Substitutions in a minibinder against glutathione S-transferase

The target is a glutathione S-transferase from Pentapetalae.

Target sequence: MNAWRALCIEGEDKEMHLKEAVESLEKIEQELIKGKCKFFGGESIGYLDVALGVISYWLPVWEEIGSMTIVDPIQFPATAGWMENFRNHPVVKDKLPPRDKMVVYFQWRSKEIGAKMASVTKS

Starting binder: PNLYEELLAGEDLSPEEAEKVASAILERDQEIMDNPDDPEIKEKADKEFELVKKLLKKALSLIQ

In silico complex, binder last:
């Protein structure tokens, strides 16, 4: 969620949200390394995979829109691998929203929120 | 009952349950992305986005 806020906010607050997103990814990375499995649920998806799975296909879109690198595959190789594994899971792969539709949707939503925040600061 | 509200209430899923819920979440995401101008779908999407934020926070807390 801090990655979403970083997308919507400019300046020093953006840097704080990006740092917090990276800290969250460090926790995810360590848990995946500890488990040594394809998914949080092991060789099949479980609760954590379903709960966190949305970031596997939303976060790359947010990175593109904001020109950000958050899941750096050098820093987070287990997380990057997990994101690819989730996107390629048989129940997920054919149901993913098209990337271009996700870009349009989140670009619109981030612009709406960013404009609202700018209005508050100029009053 | 909303899919995300059920996820927020629970903490464990069987592999079969997890696949069913993941499929349902993806179908919902497709509906939202296919109908961005529908005000009823947009309102539901806004509510569900707030629930997703809570779910992500809960999931991160369980990792620790």
């Amino acid at each position: 969620m801090n990655a979403w806020r970083a997308l919507c906010i400019e300046g020093e607050d953006k840097e704080m949200h990006l740092k917090e997103a990276v800290e969250s990814l460090e926790k995810i990375e360590q848990e995946l390394i500890k488990g040594k499995c394809k998914f949080f649920g092991g060789e099949s998806i479980g609760y954590l995979d379903v709960a966190l799975g949305v970031i596997s296909y939303w976060l790359p879109v947010w990175e593109e829109i904001g020109s950000m690198t958050i899941v750096d595959p050098i820093q987070f190789p287990a997380t990057a691998g997990w994101m690819e594994n989730f996107r390629n899971h048989p129940v997920v792969k054919d149901k993913l929203p098209p990337r271009d539709k996700m870009v349009v949707y989140f670009q619109w939503r981030s612009k709406e929120i960013g404009a609202k925040m700018a209005s508050v600061t100029k009053s | 009952p909303n899919l995300y509200e059920e996820l927020l209430a629970g903490e464990d899923l069987s592999p079969e349950e997890a696949e069913k819920v993941a499929s349902a979440i993806l179908e919902r995401d497709q509906e939202i992305m296919d109908n961005p101008d529908d005000p009823e779908i947009k309102e539901k999407a806004d509510k569900e986005f707030e629930l997703v934020k809570k779910l992500l926070k809960k999931a991160l807390s369980l990792i620790q």

All structures and outcomes here are computed predictions, and none has been measured.

With the starting binder as the baseline, the first variant carries L7M in helix 1 and D46Y in helix 3. L7 touches target Y47 and V50, and D46 forms a salt bridge with target R109. Checked in silico, the pair looks like a wash. M7 adds target A51, while Y46 rests against target R109 and hydrogen bonds to E112, perhaps compensating for the lost bridge. Neither is kept.

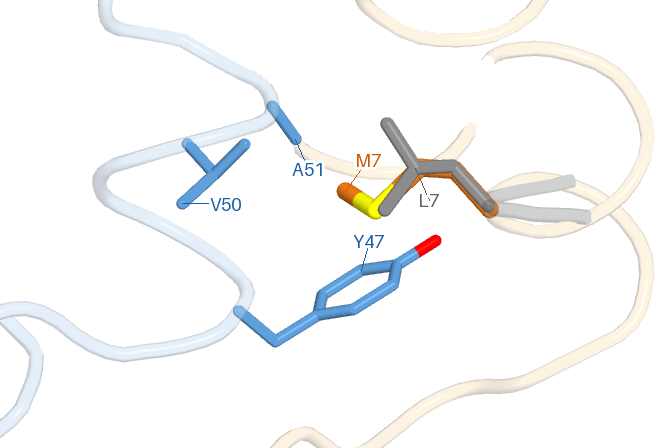
L7M beside target Y47, V50 and A51, with the old side chain gray, the new one orange and target residues blue. Only one of the repeated predictions is pictured each time, with dashes for its possible hydrogen bonds; a bond that most other predictions lack is treated as absent in the text.

Next come K53R, L56V and A59K in helix 3. K53 touches target M1, L56 meets target M1, L52 and I55, and A59 faces target L52. The set is expected to weaken the complex greatly and is dropped. R53 approaches the like-charged target R5, V56 retains only target L52, and K59 reaches target Y47 and L48 as binder L62 loses Y47. Repulsion, thinner packing and crowding could all contribute.

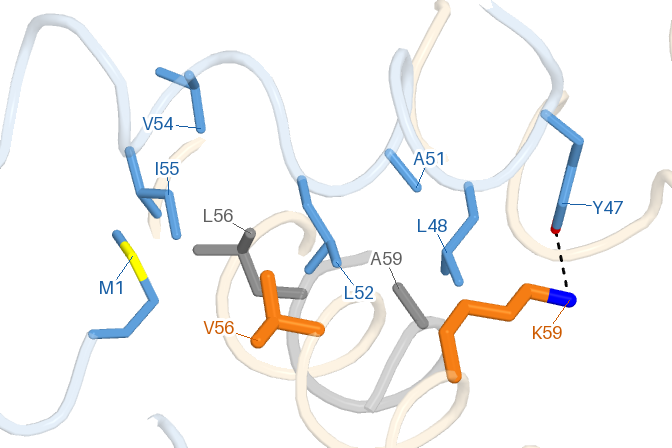
L56V and A59K with target M1, Y47, L48, L52 and I55.

In helix 2, R28D changes a residue with no stable target contact, and M33W one nestled among target P97, M102, Y105 and F106. The modelled interaction keeps about the strength of the baseline, which stays. W33 adds target W58 and K101, but binder D29 and Q30 lose their hydrogen bonds to the target, so gains and losses may cancel.

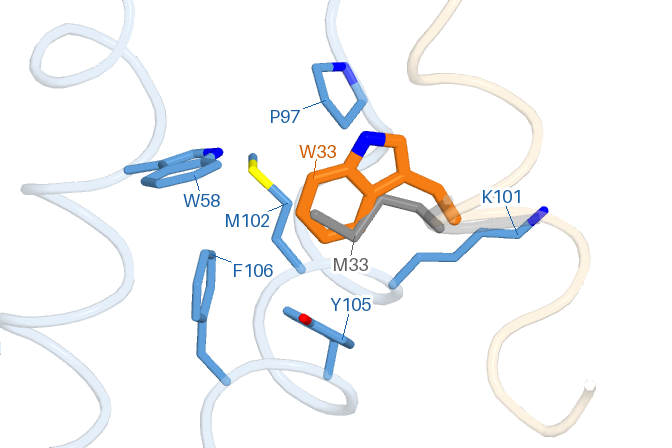
M33W among target W58, P97, K101, M102, Y105 and F106.

P15N and I63Y follow. P15, in helix 2, grazes target S44 and I45, while I63, in helix 3, contacts target I28 and E31. This binder is predicted to bind worse. N15 hydrogen bonds to the backbone of target I45, but Y63 trades target I28 for F40 and L48, and binder L62 loses target Y47. The ring may be too bulky here.

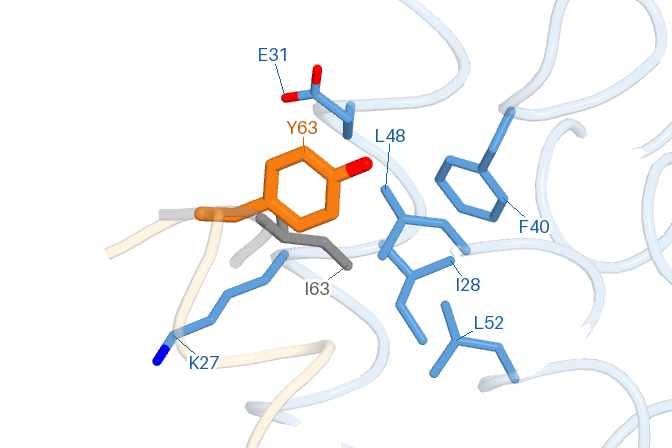
I63Y near target I28, E31, F40 and L48.

Another variant joins D29E in helix 2 with K42S and K44E in helix 3. D29 hydrogen bonds to target Y57, K42 lies against target W108, and K44 has no consistent partner. In silico, this looks like a draw and is not kept. E29 preserves the hydrogen bond and reaches target W58, possibly offsetting the contact that the short S42 gives up.

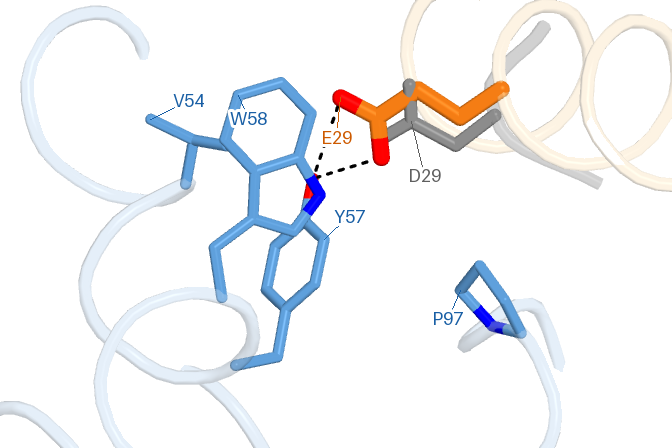
D29E beside target Y57 and W58.

M33Q and I63D put polar groups where M33 meets target P97, M102, Y105 and F106 and where I63 meets target I28 and E31. Expect a weaker complex. Q33 loses target F106, D63 loses target I28 and sits near the negative E31, and binder G10 and Q30 lose hydrogen bonds. Poorer hydrophobic contact and charge repulsion are both plausible causes.

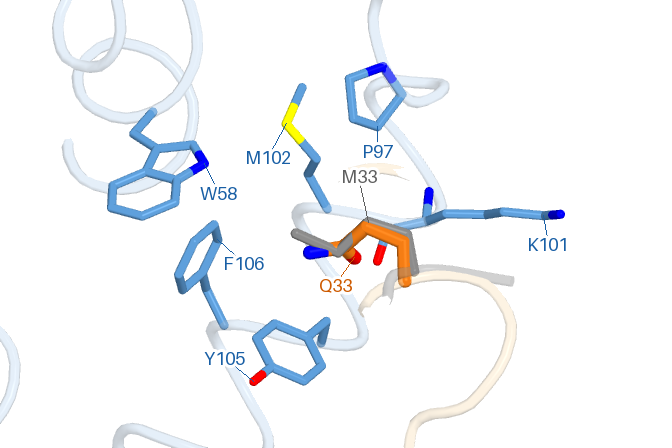
M33Q among target P97, M102, Y105 and F106.

D12Y alters a loop residue that skims target Y47, and R28P a helix 2 residue with no regular target partner. The predicted interaction loses strength against the baseline. Neither new residue gains a contact, while binder D29 and F49 stop nestling against target Y57 and M1, respectively. Proline lacks the backbone NH a helix needs, so it may distort helix 2.

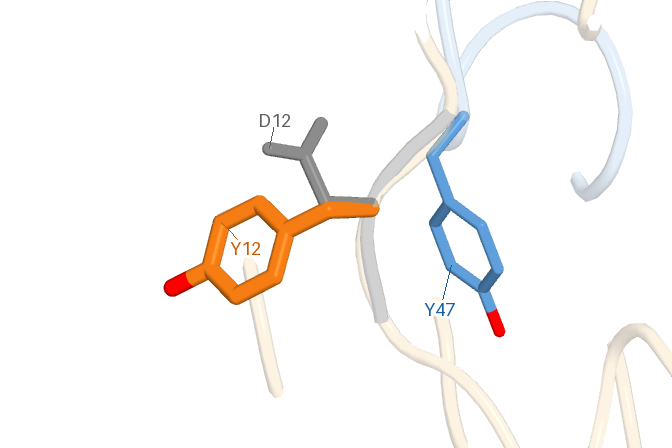
D12Y beside target Y47.

Now take S23A, P36K and L56F. S23, in helix 2, hydrogen bonds to target K95, loop residue P36 has no lasting contact, and L56 touches target M1, L52 and I55. Predicted binding is about the same, so the baseline stands. A23 loses the hydrogen bond, K36 reaches target Y105 and W108, and F56 keeps leucine's partners, suggesting room for a larger hydrophobic group.

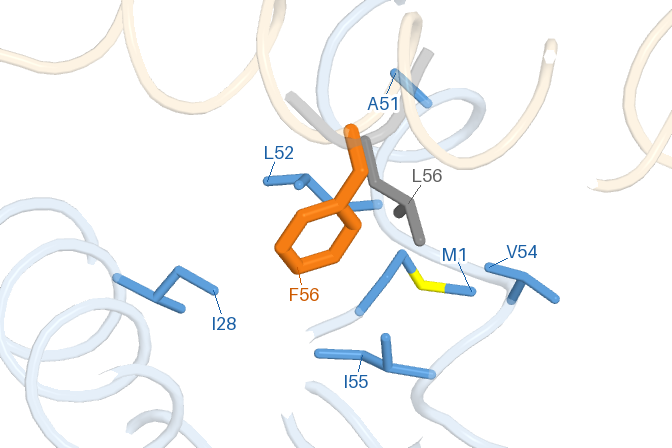
L56F against target M1, L52 and I55.

L7R, L13F and L62V replace leucines in helix 1, the following loop and helix 3, all touching target Y47. Computationally, this looks like a downgrade. F13 spreads over target G46, Y47 and V50, but R7 disengages, V62 keeps only target L48, and the backbone hydrogen bonds from binder positions 7 and 10 to Y47 disappear. The hold around that tyrosine probably matters.

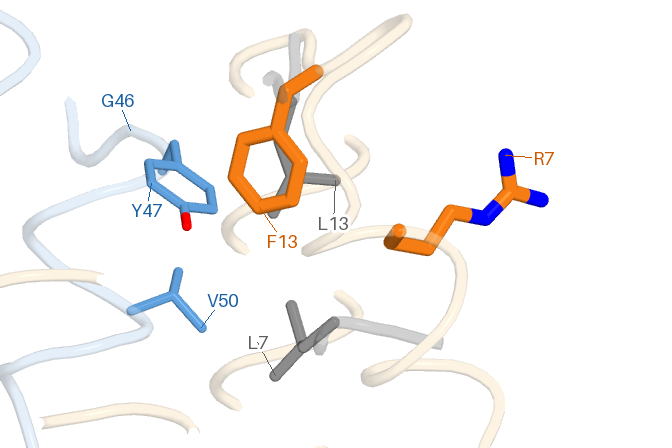
L13F and L7R with target G46, Y47 and V50.

Helix 3 then receives F49Y, L55P and L60F. F49 sits among target M1, W4, W58 and W62, L55 touches target A51, and L60 meets target S24 and I28. These are expected to weaken the complex. Although F60 adds target L52, Y49 loses target W58 and W62, and P55 hardly reaches the target. The hydroxyl may suit the tryptophan cluster poorly, and proline may disturb the helix.

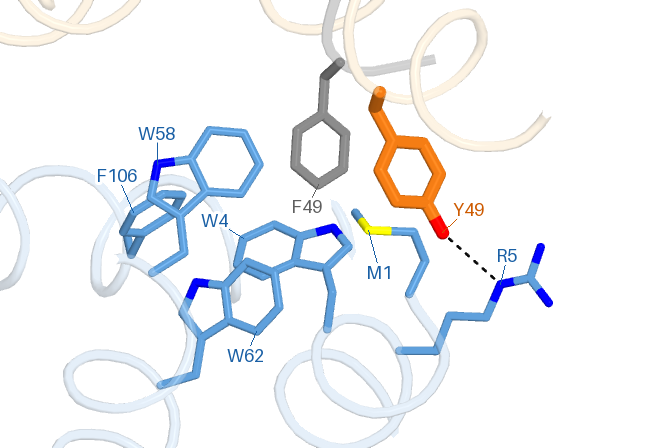
F49Y among target M1, W4, W58 and W62.

A18K comes with L56S. A18, in helix 2, lies against target I45 and G46, and L56 against target M1, L52 and I55. The modelled interaction is weaker than the baseline's. K18 extends onto target Y47 and V50, apparently displacing binder G10 and L13 from the tyrosine. The small, polar S56 largely abandons its hydrophobic patch, so either change could be responsible.

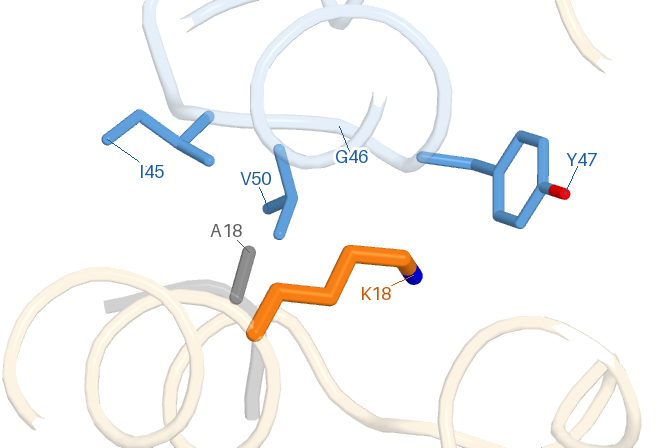
A18K near target I45, G46, Y47 and V50.

The next variant combines Q30N, K53M and L60V. Q30, in helix 2, touches target K95 and P97 and hydrogen bonds to the K95 backbone. K53 contacts target M1, and L60 target S24 and I28. The binder is predicted to bind better and becomes the baseline. N30 keeps the hydrogen bond, M53 only brushes the target, and V60 retains target S24. Binder L13 gains target V50, and binder F49 exchanges target M1 for R109. A shorter amide may be cheaper to hold in place, but no substitution can be credited alone.

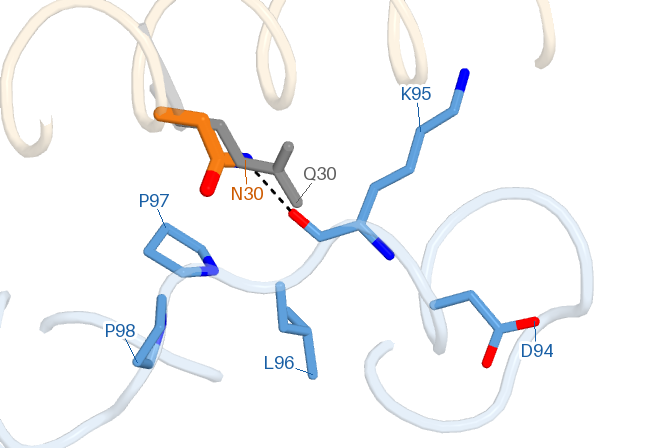
Q30N beside target K95, L96 and P97.

Onto that baseline go S23D, N30M and A59K. S23 and N30 both hydrogen bond to target K95, and A59 faces target L52. Checked in silico, this looks like a large downgrade. D23 forms a salt bridge with target K95, but M30 cannot make the backbone bond. K59 again reaches target Y47 as binder L62 loses it. Both steep declines share A59K, which suggests crowding, though it is never tested alone.

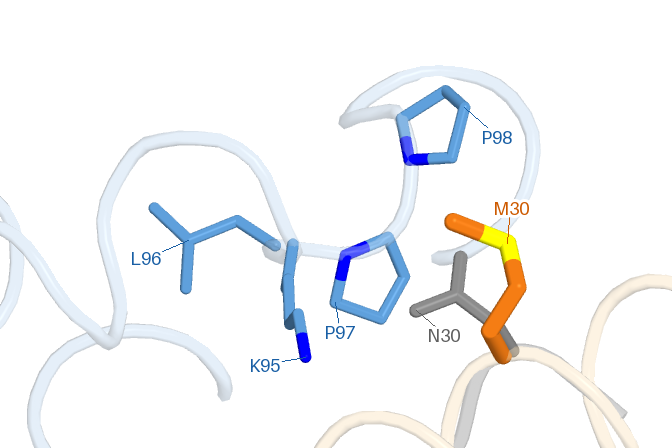
N30M beside target K95, P97 and P98.

N30D and L56P change the amide bonded to the backbone of target K95 and the leucine now touching target M1, L52, V54 and I55. The pair is expected to weaken the complex. D30 loses the bond, probably because a carboxylate cannot donate one. P56 retains only target M1 and may also bend helix 3.

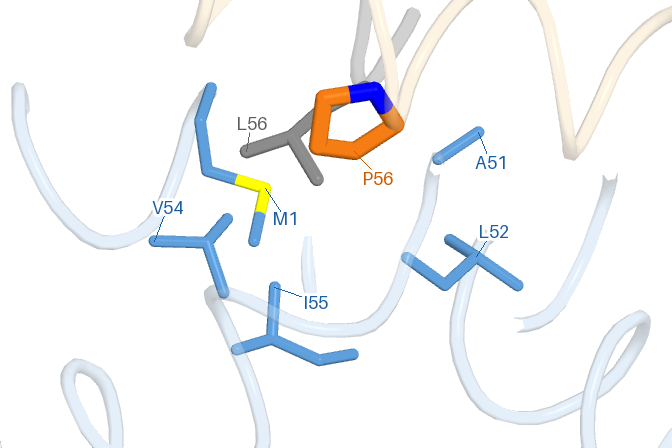
L56P with target M1, L52, V54 and I55.

D12T and L56I revisit the loop residue skimming target Y47 and that same leucine on target M1, L52, V54 and I55. The computed interaction gains strength over the baseline, and both are carried forward. T12 still only skims the tyrosine, and I56 keeps just target M1 and V54, so the contacts do not explain the gain.

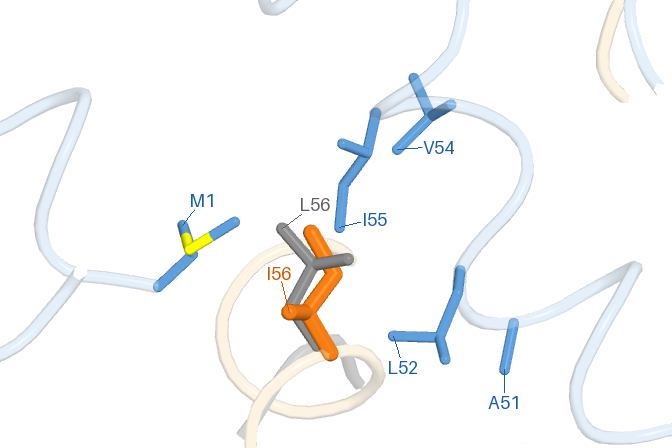
L56I with target M1, L52, V54 and I55.

G10I and D29Q come next. The loop backbone at G10 hydrogen bonds to target Y47, while D29 bonds to target Y57 and also touches W58. Predicted binding is essentially unchanged, and neither is adopted. I10 keeps its bond and leans on the tyrosine, while Q29 moves its hydrogen bond to target W58, seemingly an even trade.

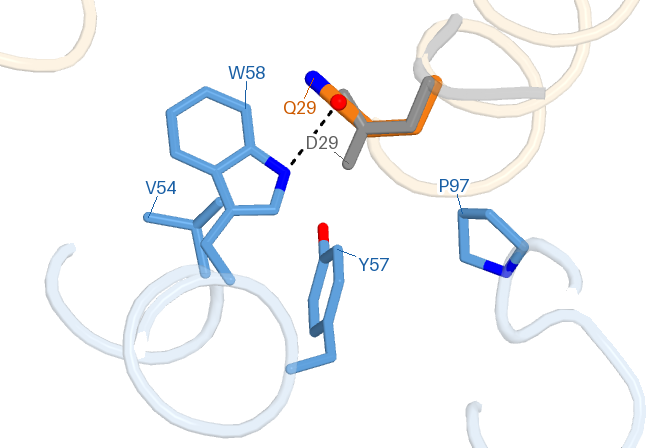
D29Q beside target Y57 and W58.

The best design overall carries D12T, Q30N, K53M, L56I and L60V. It is predicted to bind better than the start, with a confidently modelled interface.

Final binder: PNLYEELLAGETLSPEEAEKVASAILERDNEIMDNPDDPEIKEKADKEFELVMKLIKKAVSLIQ

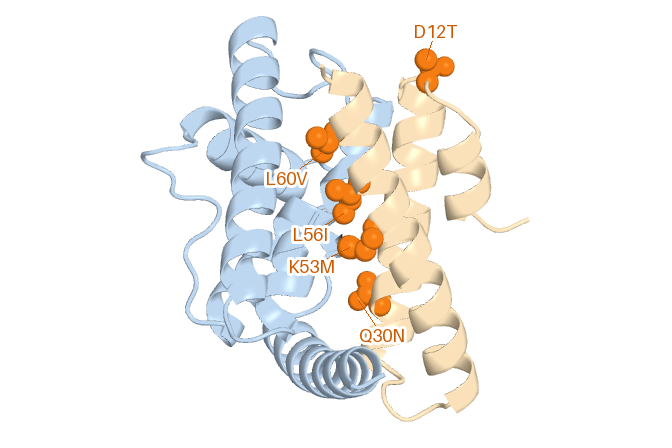
The final complex, with the target pale blue, the binder pale orange and side chains that differ from the start as orange spheres.

For this target, the predictions favor broad hydrophobic contact supported by hydrogen bonds, although the grouped substitutions make each preference an inference. Around target Y47, they favor binder leucines at 7, 13 and 62, backbone hydrogen bonds from 7 and 10, and small residues at 18 and 59. Binder position 33 suits a large hydrophobic group against target Y105 and F106, and 49 suits phenylalanine among the target's tryptophans. Isoleucine fits binder 56 and 63, with leucine or phenylalanine also tolerated at 56.

On the polar side, the predictions favor an amide at binder 30 for the backbone of target K95, and a hydrogen bonding group at 29 for target Y57 or W58. They disfavor variants with proline inside the helices, lysine at 18 or especially 59, arginine at 7, valine or serine at 56, and aspartate or tyrosine at 63. Extra contacts alone do not reliably improve predicted binding.